User: How does this starting nanobody sit on its target, a DUF3568 family protein from an Armatimonadota bacterium?

Target: MKWTGWLAVTTVTILLLSGTGHAADVYCGSMRCFEVKIAAGGHSAQARADRAMNVLNQYLGGKTGKFTLRTKRSHVEVLLNGDLLVTVTTADVRAAQSQSTRALAGSWRAALSRAFEATKAQK

Nanobody: EVQLVESGGGQVETGGSLRLSCQASGSLSSLLLMAWFRQRPGKEREFVATILIRNGVITYGSSVKGRFTISRDNAKSTVYLQMNSLKPEDTAVYYCYASNEHSESWGQGTQVTVSS

Predicted structure:
Amino acid sequence: MKWTGWLAVTTVTILLLSGTGHAADVYCGSMRCFEVKIAAGGHSAQARADRAMNVLNQYLGGKTGKFTLRTKRSHVEVLLNGDLLVTVTTADVRAAQSQSTRALAGSWRAALSRAFEATKAQK
Amino acid sequence: EVQLVESGGGQVETGGSLRLSCQASGSLSSLLLMAWFRQRPGKEREFVATILIRNGVITYGSSVKGRFTISRDNAKSTVYLQMNSLKPEDTAVYYCYASNEHSESWGQGTQVTVSS
């Protein structure tokens, strides 16, 4: 009897590695700023990106904006003129392979600032 | 680049209504955002209403919420701004805006004048 045919069942169903993580890009105008890779705080990655864009889009007409960080116990908030854009969590840090919530939030703020100024210059 | 053609501006008395139209040169489904902005005399350009195309989420400026309605007609590739209960402070040039992943476009603007 041949037993060579049943060795093919080692596929682990890796739902954790699937693209079902629902990563979402954040745009300022036509410029991609950063990617939200995972759900956090009870919101999907897309919902988090959409919220950020809803705030960002209000400034496309050339209104002046300042990006700041607000540090909390377990996360860092990225703000535009005091309005919350996005919250950087420890889950985001792991997904992005960043060093800390502060480092990741800083990189998102820098990307937003560059994209925001480039979009205004096209006016 | 998306081409935008605005229409529907004009003169109206306080309490009146107008509807602005903005026709885009391609399918609306290819866009990230459609929006209306306005520039009142002596003021910076400010947002009026936005539609995030992917999910249809709409946001209004606080001064127009409840009076203005943004809508779209995908078959005509057109976005509308219905303006009700108009006030003198709504007098402005209204601009249509659109973006996709490659470019942004502004309309040329249409004047809305609300008389006392």

Expert: Structures and binding changes here are computed, not measured. Numbering runs sequentially along each chain. The nanobody's CDR1 and CDR3 meet target Tyr27, CDR2 faces helical target residues around Asp50, and its framework covers target Leu60 and Gly61. Each trial alters the reference, the best nanobody so far.

User: What comes of leucine 32 to isoleucine, glutamate 101 to glycine and glutamate 104 to phenylalanine?

Expert: Leu32 and Glu101 rest on target Tyr27, while Glu104 skims target Gly29, Thr119 and Gln122. Predicted binding is greatly reduced. No reliable pose emerges, so the cause is unclear.

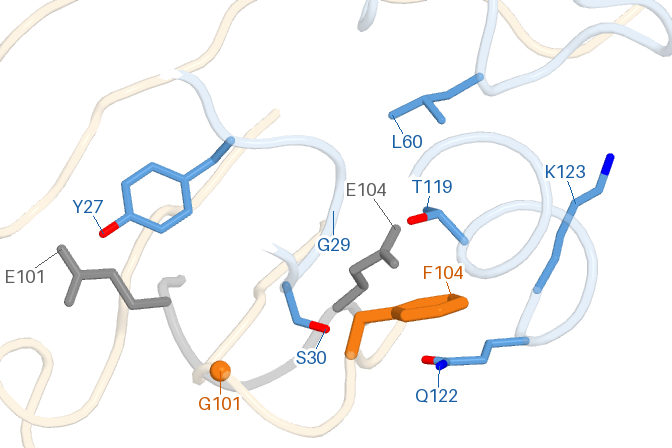
Glutamate 104 to phenylalanine and glutamate 101 to glycine near target Tyr27 and Thr119, with old side chains gray, new ones orange and target residues blue. The close-ups each come from a single predicted structure, whose polar contacts are dashed; the discussion ignores those that don't recur across predictions.

User: And glutamate 104 to phenylalanine with leucine 31 to tyrosine?

Expert: Glu104 only grazes the target, and Leu31 has no lasting contact. The modelled interface improves, making this the reference. Phe104 lies against target Gly29, Thr119 and Gln122, and nanobody Thr50 gains a hydrogen bond to target Asn57. Tyr31 makes no steady contact, so the ring at 104 probably matters more, though neither is tested alone.

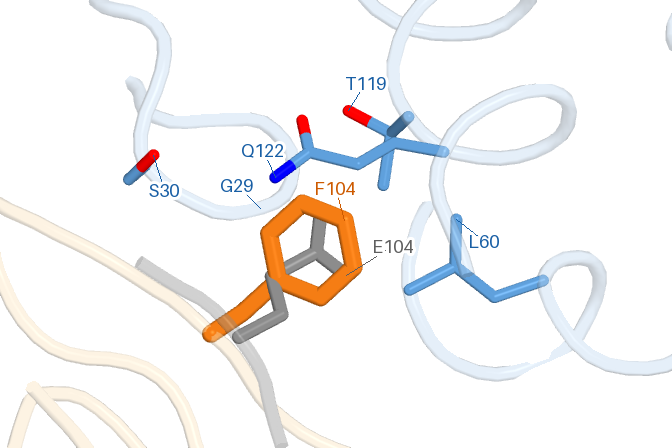
Glutamate 104 to phenylalanine beside target Gly29, Thr119 and Gln122.

User: What about phenylalanine 104 to histidine?

Expert: Phe104 covers target Gly29, Thr119 and Gln122. Predicted binding is essentially unchanged, and phenylalanine stays. Histidine keeps the Thr119 contact and hydrogen-bonds to Gln122, perhaps offsetting lost contacts, including nanobody Thr50's bond.

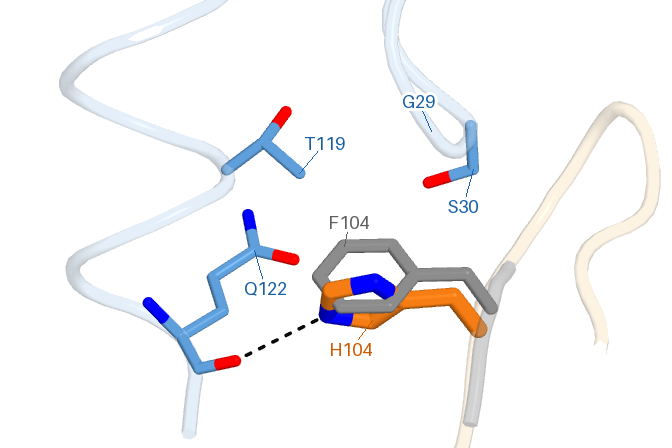
Phenylalanine 104 to histidine near target Thr119 and Gln122.

User: Threonine 50 to valine with leucine 52 to asparagine?

Expert: In CDR2, Thr50 hydrogen-bonds to target Asn57 and Leu52 leans on target Asp50. The pair underperforms badly in silico, with no dependable pose. Losing either the hydroxyl or the nonpolar packing could be responsible.

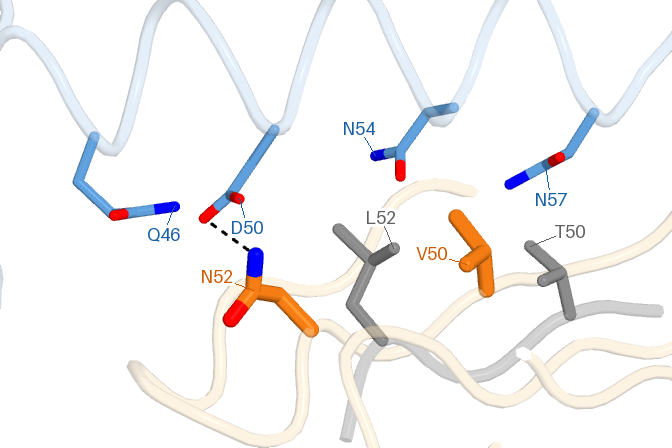
Leucine 52 to asparagine and threonine 50 to valine near target Asp50 and Asn57.

User: How does histidine 102 to lysine fare?

Expert: His102, in CDR3, brushes target Ser30. Predicted binding is about the same, so the reference stands. Lysine is equally peripheral, which may explain the tolerance.

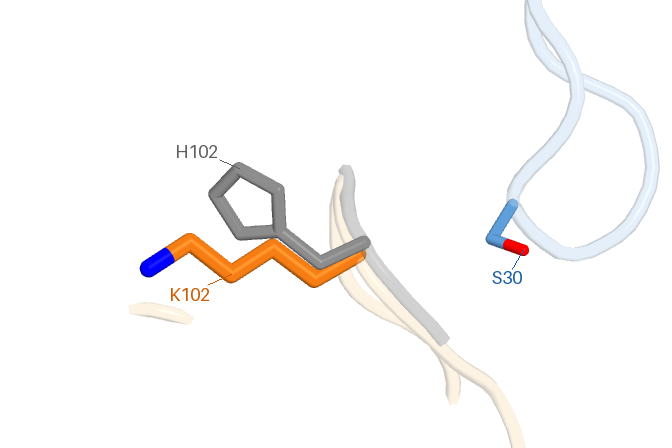
Histidine 102 to lysine beside target Ser30.

User: And glutamate 101 to glycine alone?

Expert: Glu101 presses on target Tyr27. This variant is a better predicted binder and becomes the reference. Glycine hardly touches the target, but nanobody Ser99 now hydrogen-bonds to target Gly29's backbone, and Phe104 reaches target Ser30. Removing the side chain may let CDR3 settle closer.

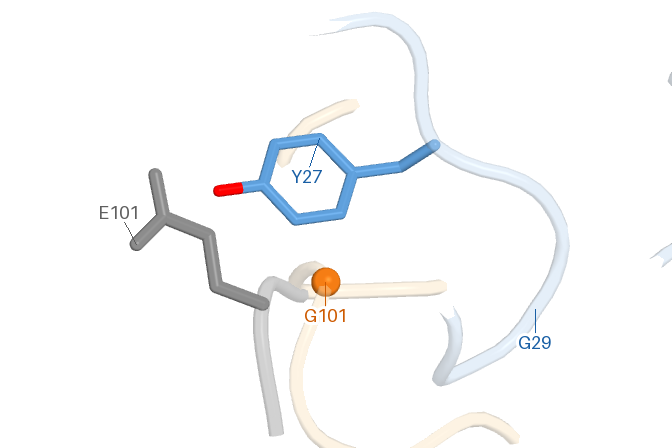
Glutamate 101 to glycine near target Tyr27 and Gly29.

User: What happens with leucine 52 to phenylalanine and histidine 102 to glycine?

Expert: Leu52 contacts target Asp50, and His102 skims target Ser30. The modelled interface deteriorates sharply. Phe52 extends to target Met53 and Asn54, but nanobody Ser99 stops packing against target Gly29. Adjacent glycines might leave CDR3 too loose.

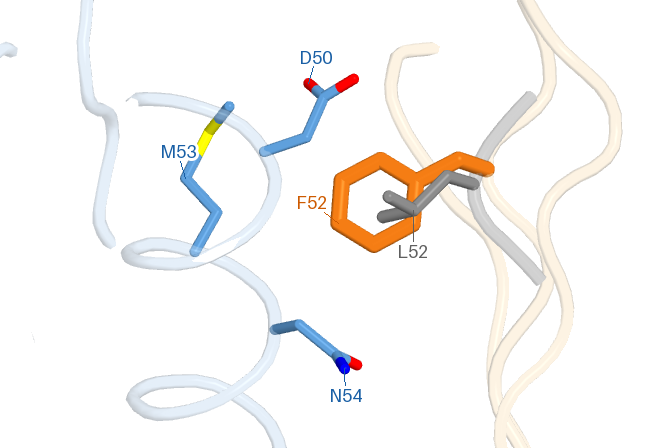
Leucine 52 to phenylalanine against target Asp50, Met53 and Asn54.

User: Leucine 52 to valine, threonine 59 to isoleucine and serine 103 to glycine?

Expert: Leu52 meets target Asp50, Thr59 hydrogen-bonds to target Asn54, and Ser103 grazes target Gly29 and Ser30. The result is a far poorer predicted binder, without a trustworthy pose. Isoleucine cannot make threonine's bond, one of several possible causes.

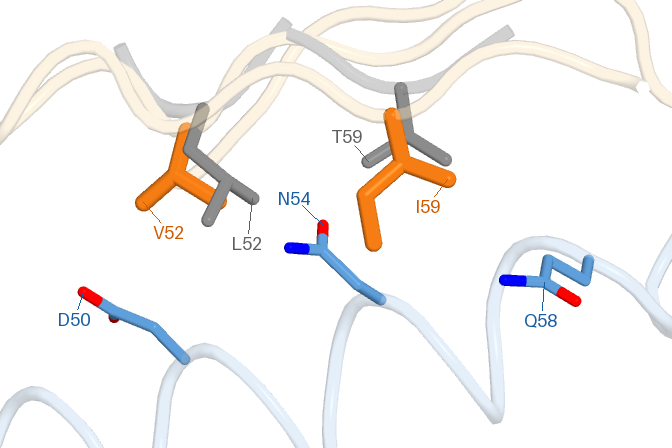
Threonine 59 to isoleucine and leucine 52 to valine near target Asp50 and Asn54.

User: Suppose leucine 32 to isoleucine accompanies histidine 102 to glycine?

Expert: Leu32 sits on target Tyr27, with His102 just reaching target Ser30. Predicted binding is reduced. Ile32 adds contact with target Met53, yet nanobody Ser99 again loses its packing, casting suspicion on the recurring Gly102.

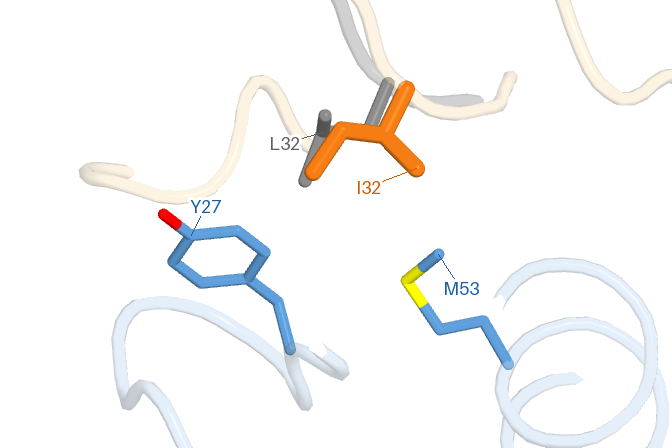
Leucine 32 to isoleucine beside target Tyr27 and Met53.

User: What about leucine 52 to glycine with tyrosine 97 to glutamine?

Expert: Leu52 rests against target Asp50, and Tyr97 against target Leu60. Predicted binding is heavily reduced, and no convincing pose remains. Both substitutions remove nonpolar surface, plausibly weakening CDR2 and CDR3 packing together.

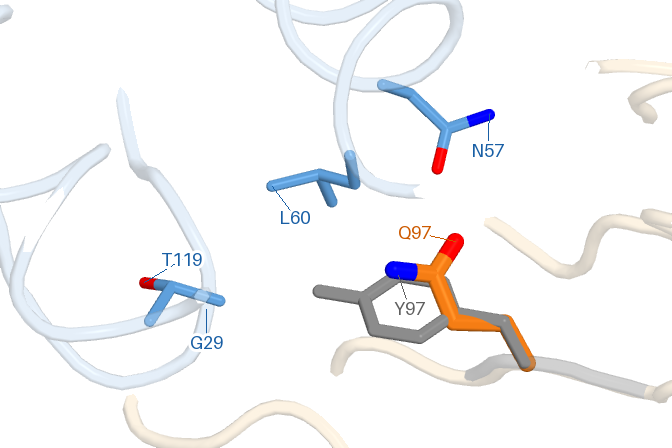
Tyrosine 97 to glutamine near target Leu60, with the variant laid onto the reference's pose.

User: Serine 99 to histidine and serine 103 to phenylalanine?

Expert: Ser99 bonds to target Gly29's backbone, while Ser103 skims target Gly29 and Ser30. The modelled interface deteriorates severely. Placement is uncertain, but the rings may crowd this target loop.

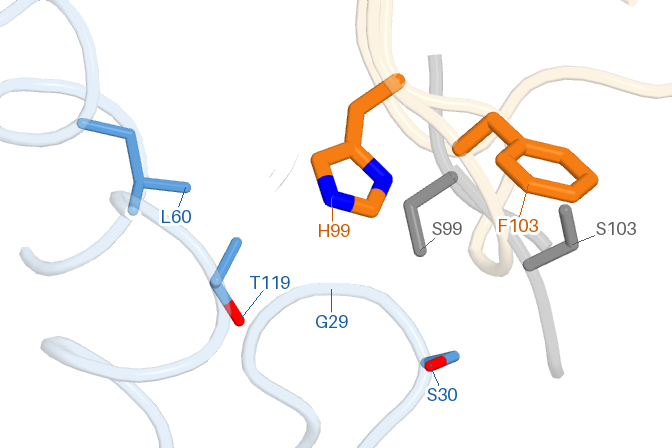
Serine 99 to histidine and serine 103 to phenylalanine near target Gly29 and Ser30.

User: What does asparagine 55 to arginine do?

Expert: Asn55, in CDR2, hydrogen-bonds to target Asp50. The variant strongly underperforms in silico. Arg55 forms a salt bridge with Asp50 and takes over contact with target Gln46 from nanobody Arg54. Neighbouring arginines may compete here despite the complementary target charge.

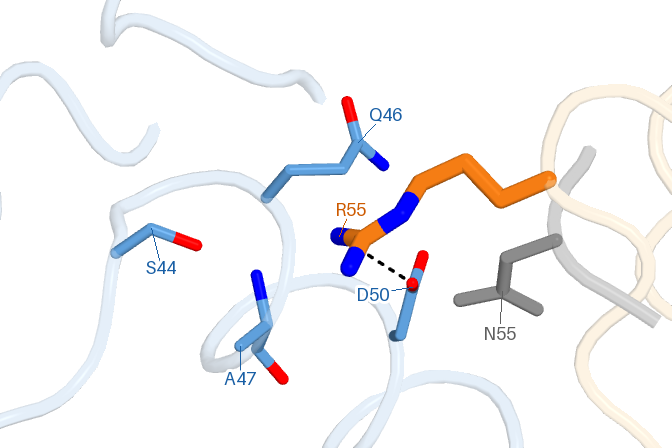
Asparagine 55 to arginine near target Gln46 and Asp50.

User: And asparagine 55 to serine with leucine 32 to isoleucine?

Expert: Asn55 bonds to target Asp50, and Leu32 touches target Tyr27. Predicted binding is improved, and both are carried forward. Serine preserves the bond, Ile32 adds target Met53, and nanobody Tyr97 gains a hydrogen bond to target Gly29's backbone, although Thr50 loses its own. The nanobody may seat better, but the credit cannot be divided.

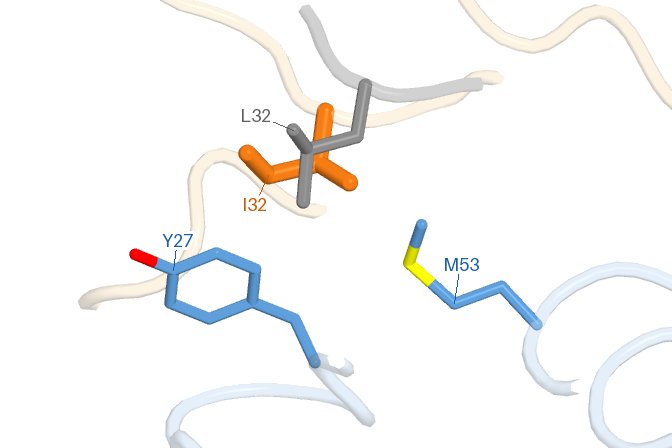
Leucine 32 to isoleucine against target Tyr27 and Met53.

User: Leucine 52 to phenylalanine, valine 57 to alanine and serine 99 to threonine?

Expert: Leu52 contacts target Asp50 and Asn54, which Val57 only brushes, and Ser99 bonds to target Gly29. This combination outperforms the reference in silico and replaces it. Phe52 adds target Met53, Thr99 keeps the backbone bond, and nanobody Thr50 regains its bond to target Asn57. The smaller Ala57 may make room for the ring, which earlier fared badly alongside Val57 and Gly102.

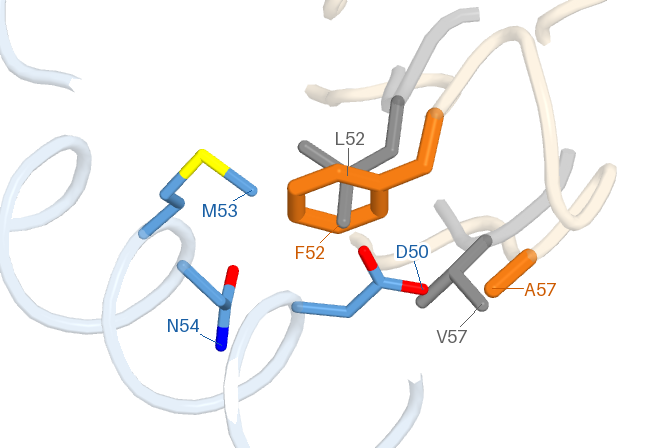
Leucine 52 to phenylalanine and valine 57 to alanine near target Asp50, Met53 and Asn54.

User: What about phenylalanine 52 to leucine, serine 55 to asparagine and phenylalanine 104 to lysine?

Expert: Phe52 and Ser55 engage the target around Asp50, while Phe104 spans target Gly29, Ser30, Thr119 and Gln122. Predicted binding is drastically reduced, with no credible pose. Leu52 and Asn55 served in earlier references, so losing the ring at 104 is the leading suspect.

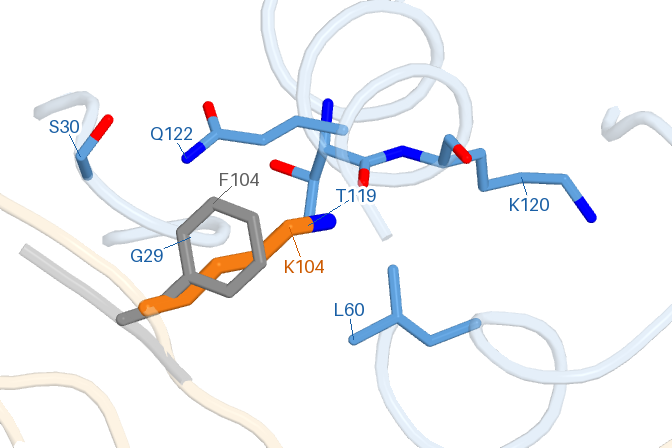
Phenylalanine 104 to lysine near target Thr119, Lys120 and Gln122, with the variant laid onto the reference's pose.

User: Isoleucine 32 to arginine with leucine 33 to methionine?

Expert: Both CDR1 residues touch target Met53, and Ile32 also meets target Tyr27. This is a poorer predicted binder. Met33 retains its contact, whereas Arg32 hydrogen-bonds to Tyr27 but leaves Met53, suggesting nonpolar packing suits this spot better.

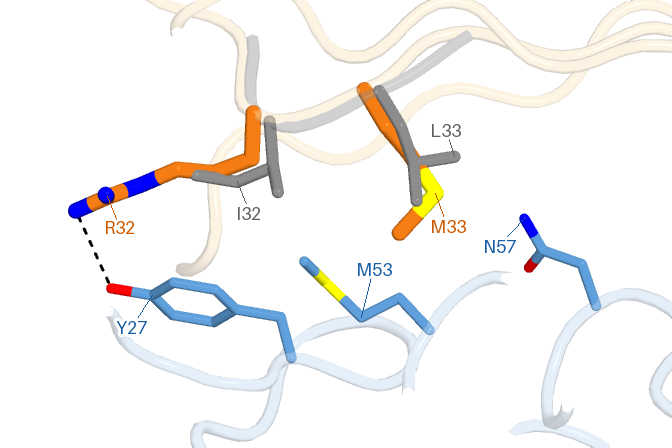
Isoleucine 32 to arginine and leucine 33 to methionine near target Tyr27 and Met53.

User: And leucine 33 to arginine with phenylalanine 52 to leucine?

Expert: Leu33 and Phe52 both lean on target Met53. The modelled interface deteriorates greatly, leaving no reliable pose. A charge beside that methionine may be costly, as may the lost ring.

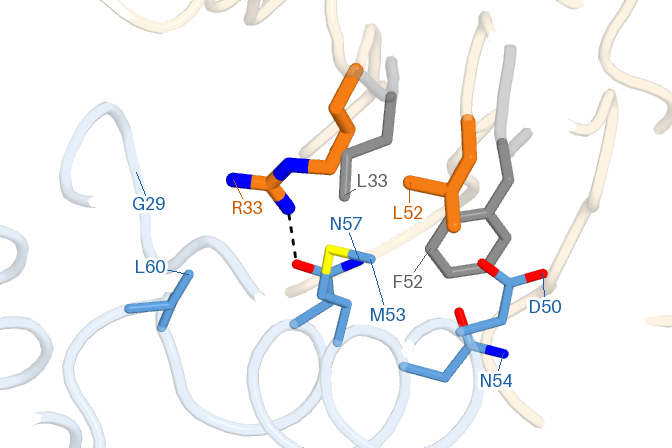
Phenylalanine 52 to leucine and leucine 33 to arginine around target Met53.

User: How about tyrosine 97 to leucine and glycine 101 to alanine?

Expert: Tyr97 bonds to target Gly29's backbone and covers target Leu60, while Gly101 hardly reaches the target. The pair underperforms by a wide margin in silico. Leu97 has no lasting contact, Ala101 touches target Tyr27, and nanobody Thr99 loses its backbone bond. Either substitution could unseat CDR3.

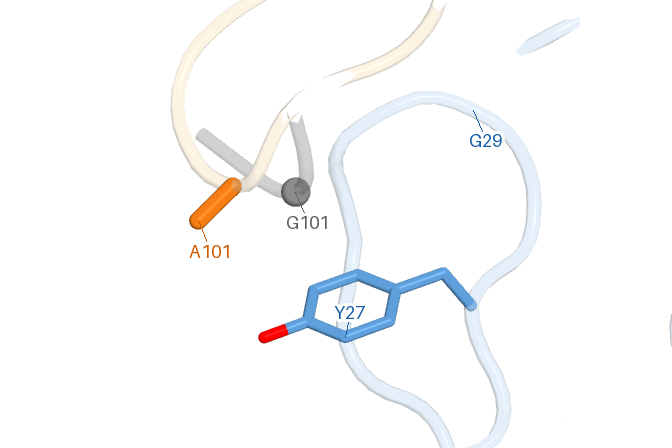
Glycine 101 to alanine near target Tyr27 and Gly29.

User: Which design is best overall, and what does this target want?

Expert: The reference carrying Tyr31, Ile32, Phe52, Ser55, Ala57, Thr99, Gly101 and Phe104 is a far better predicted binder than the start, with a confidently modelled interface.

Final design: EVQLVESGGGQVETGGSLRLSCQASGSLSSYILMAWFRQRPGKEREFVATIFIRSGAITYGSSVKGRFTISRDNAKSTVYLQMNSLKPEDTAVYYCYATNGHSFSWGQGTQVTVSS

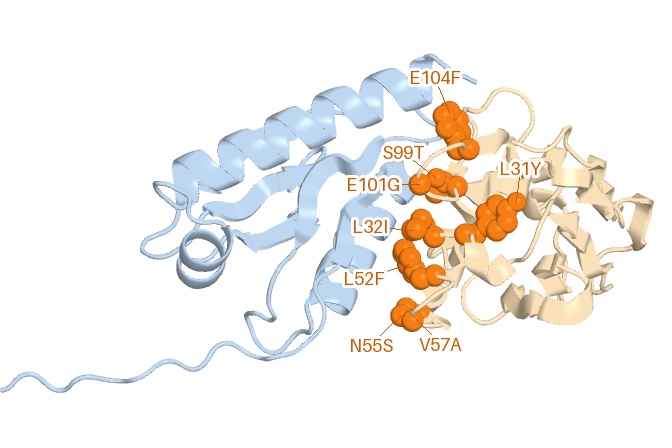
The final complex, with the target pale blue, the nanobody pale orange and side chains differing from the start as orange spheres.

The predictions favor nonpolar nanobody residues at 32, 33 and 52 around target Met53, and small hydrogen-bonding ones at 50, 55 and 59 facing target Asn57, Asp50 and Asn54. Framework Phe37 and Phe47 pack along target residues 57 to 61. In CDR3, they favor Tyr97 and serine or threonine at 99 bonding to target Gly29's backbone, glycine at 101, and a ring at 104 against target Thr119 and Gln122.

They disfavor arginine at 55 and, less certainly because substitutions came together, arginine at 32 or 33, glycine at 102, lysine at 104, rings at 99 and 103, and shrinking 52 or 97. Context matters too: Ile32, Gly101 and Phe104 fare badly together in the starting nanobody, yet all belong to the best predicted design.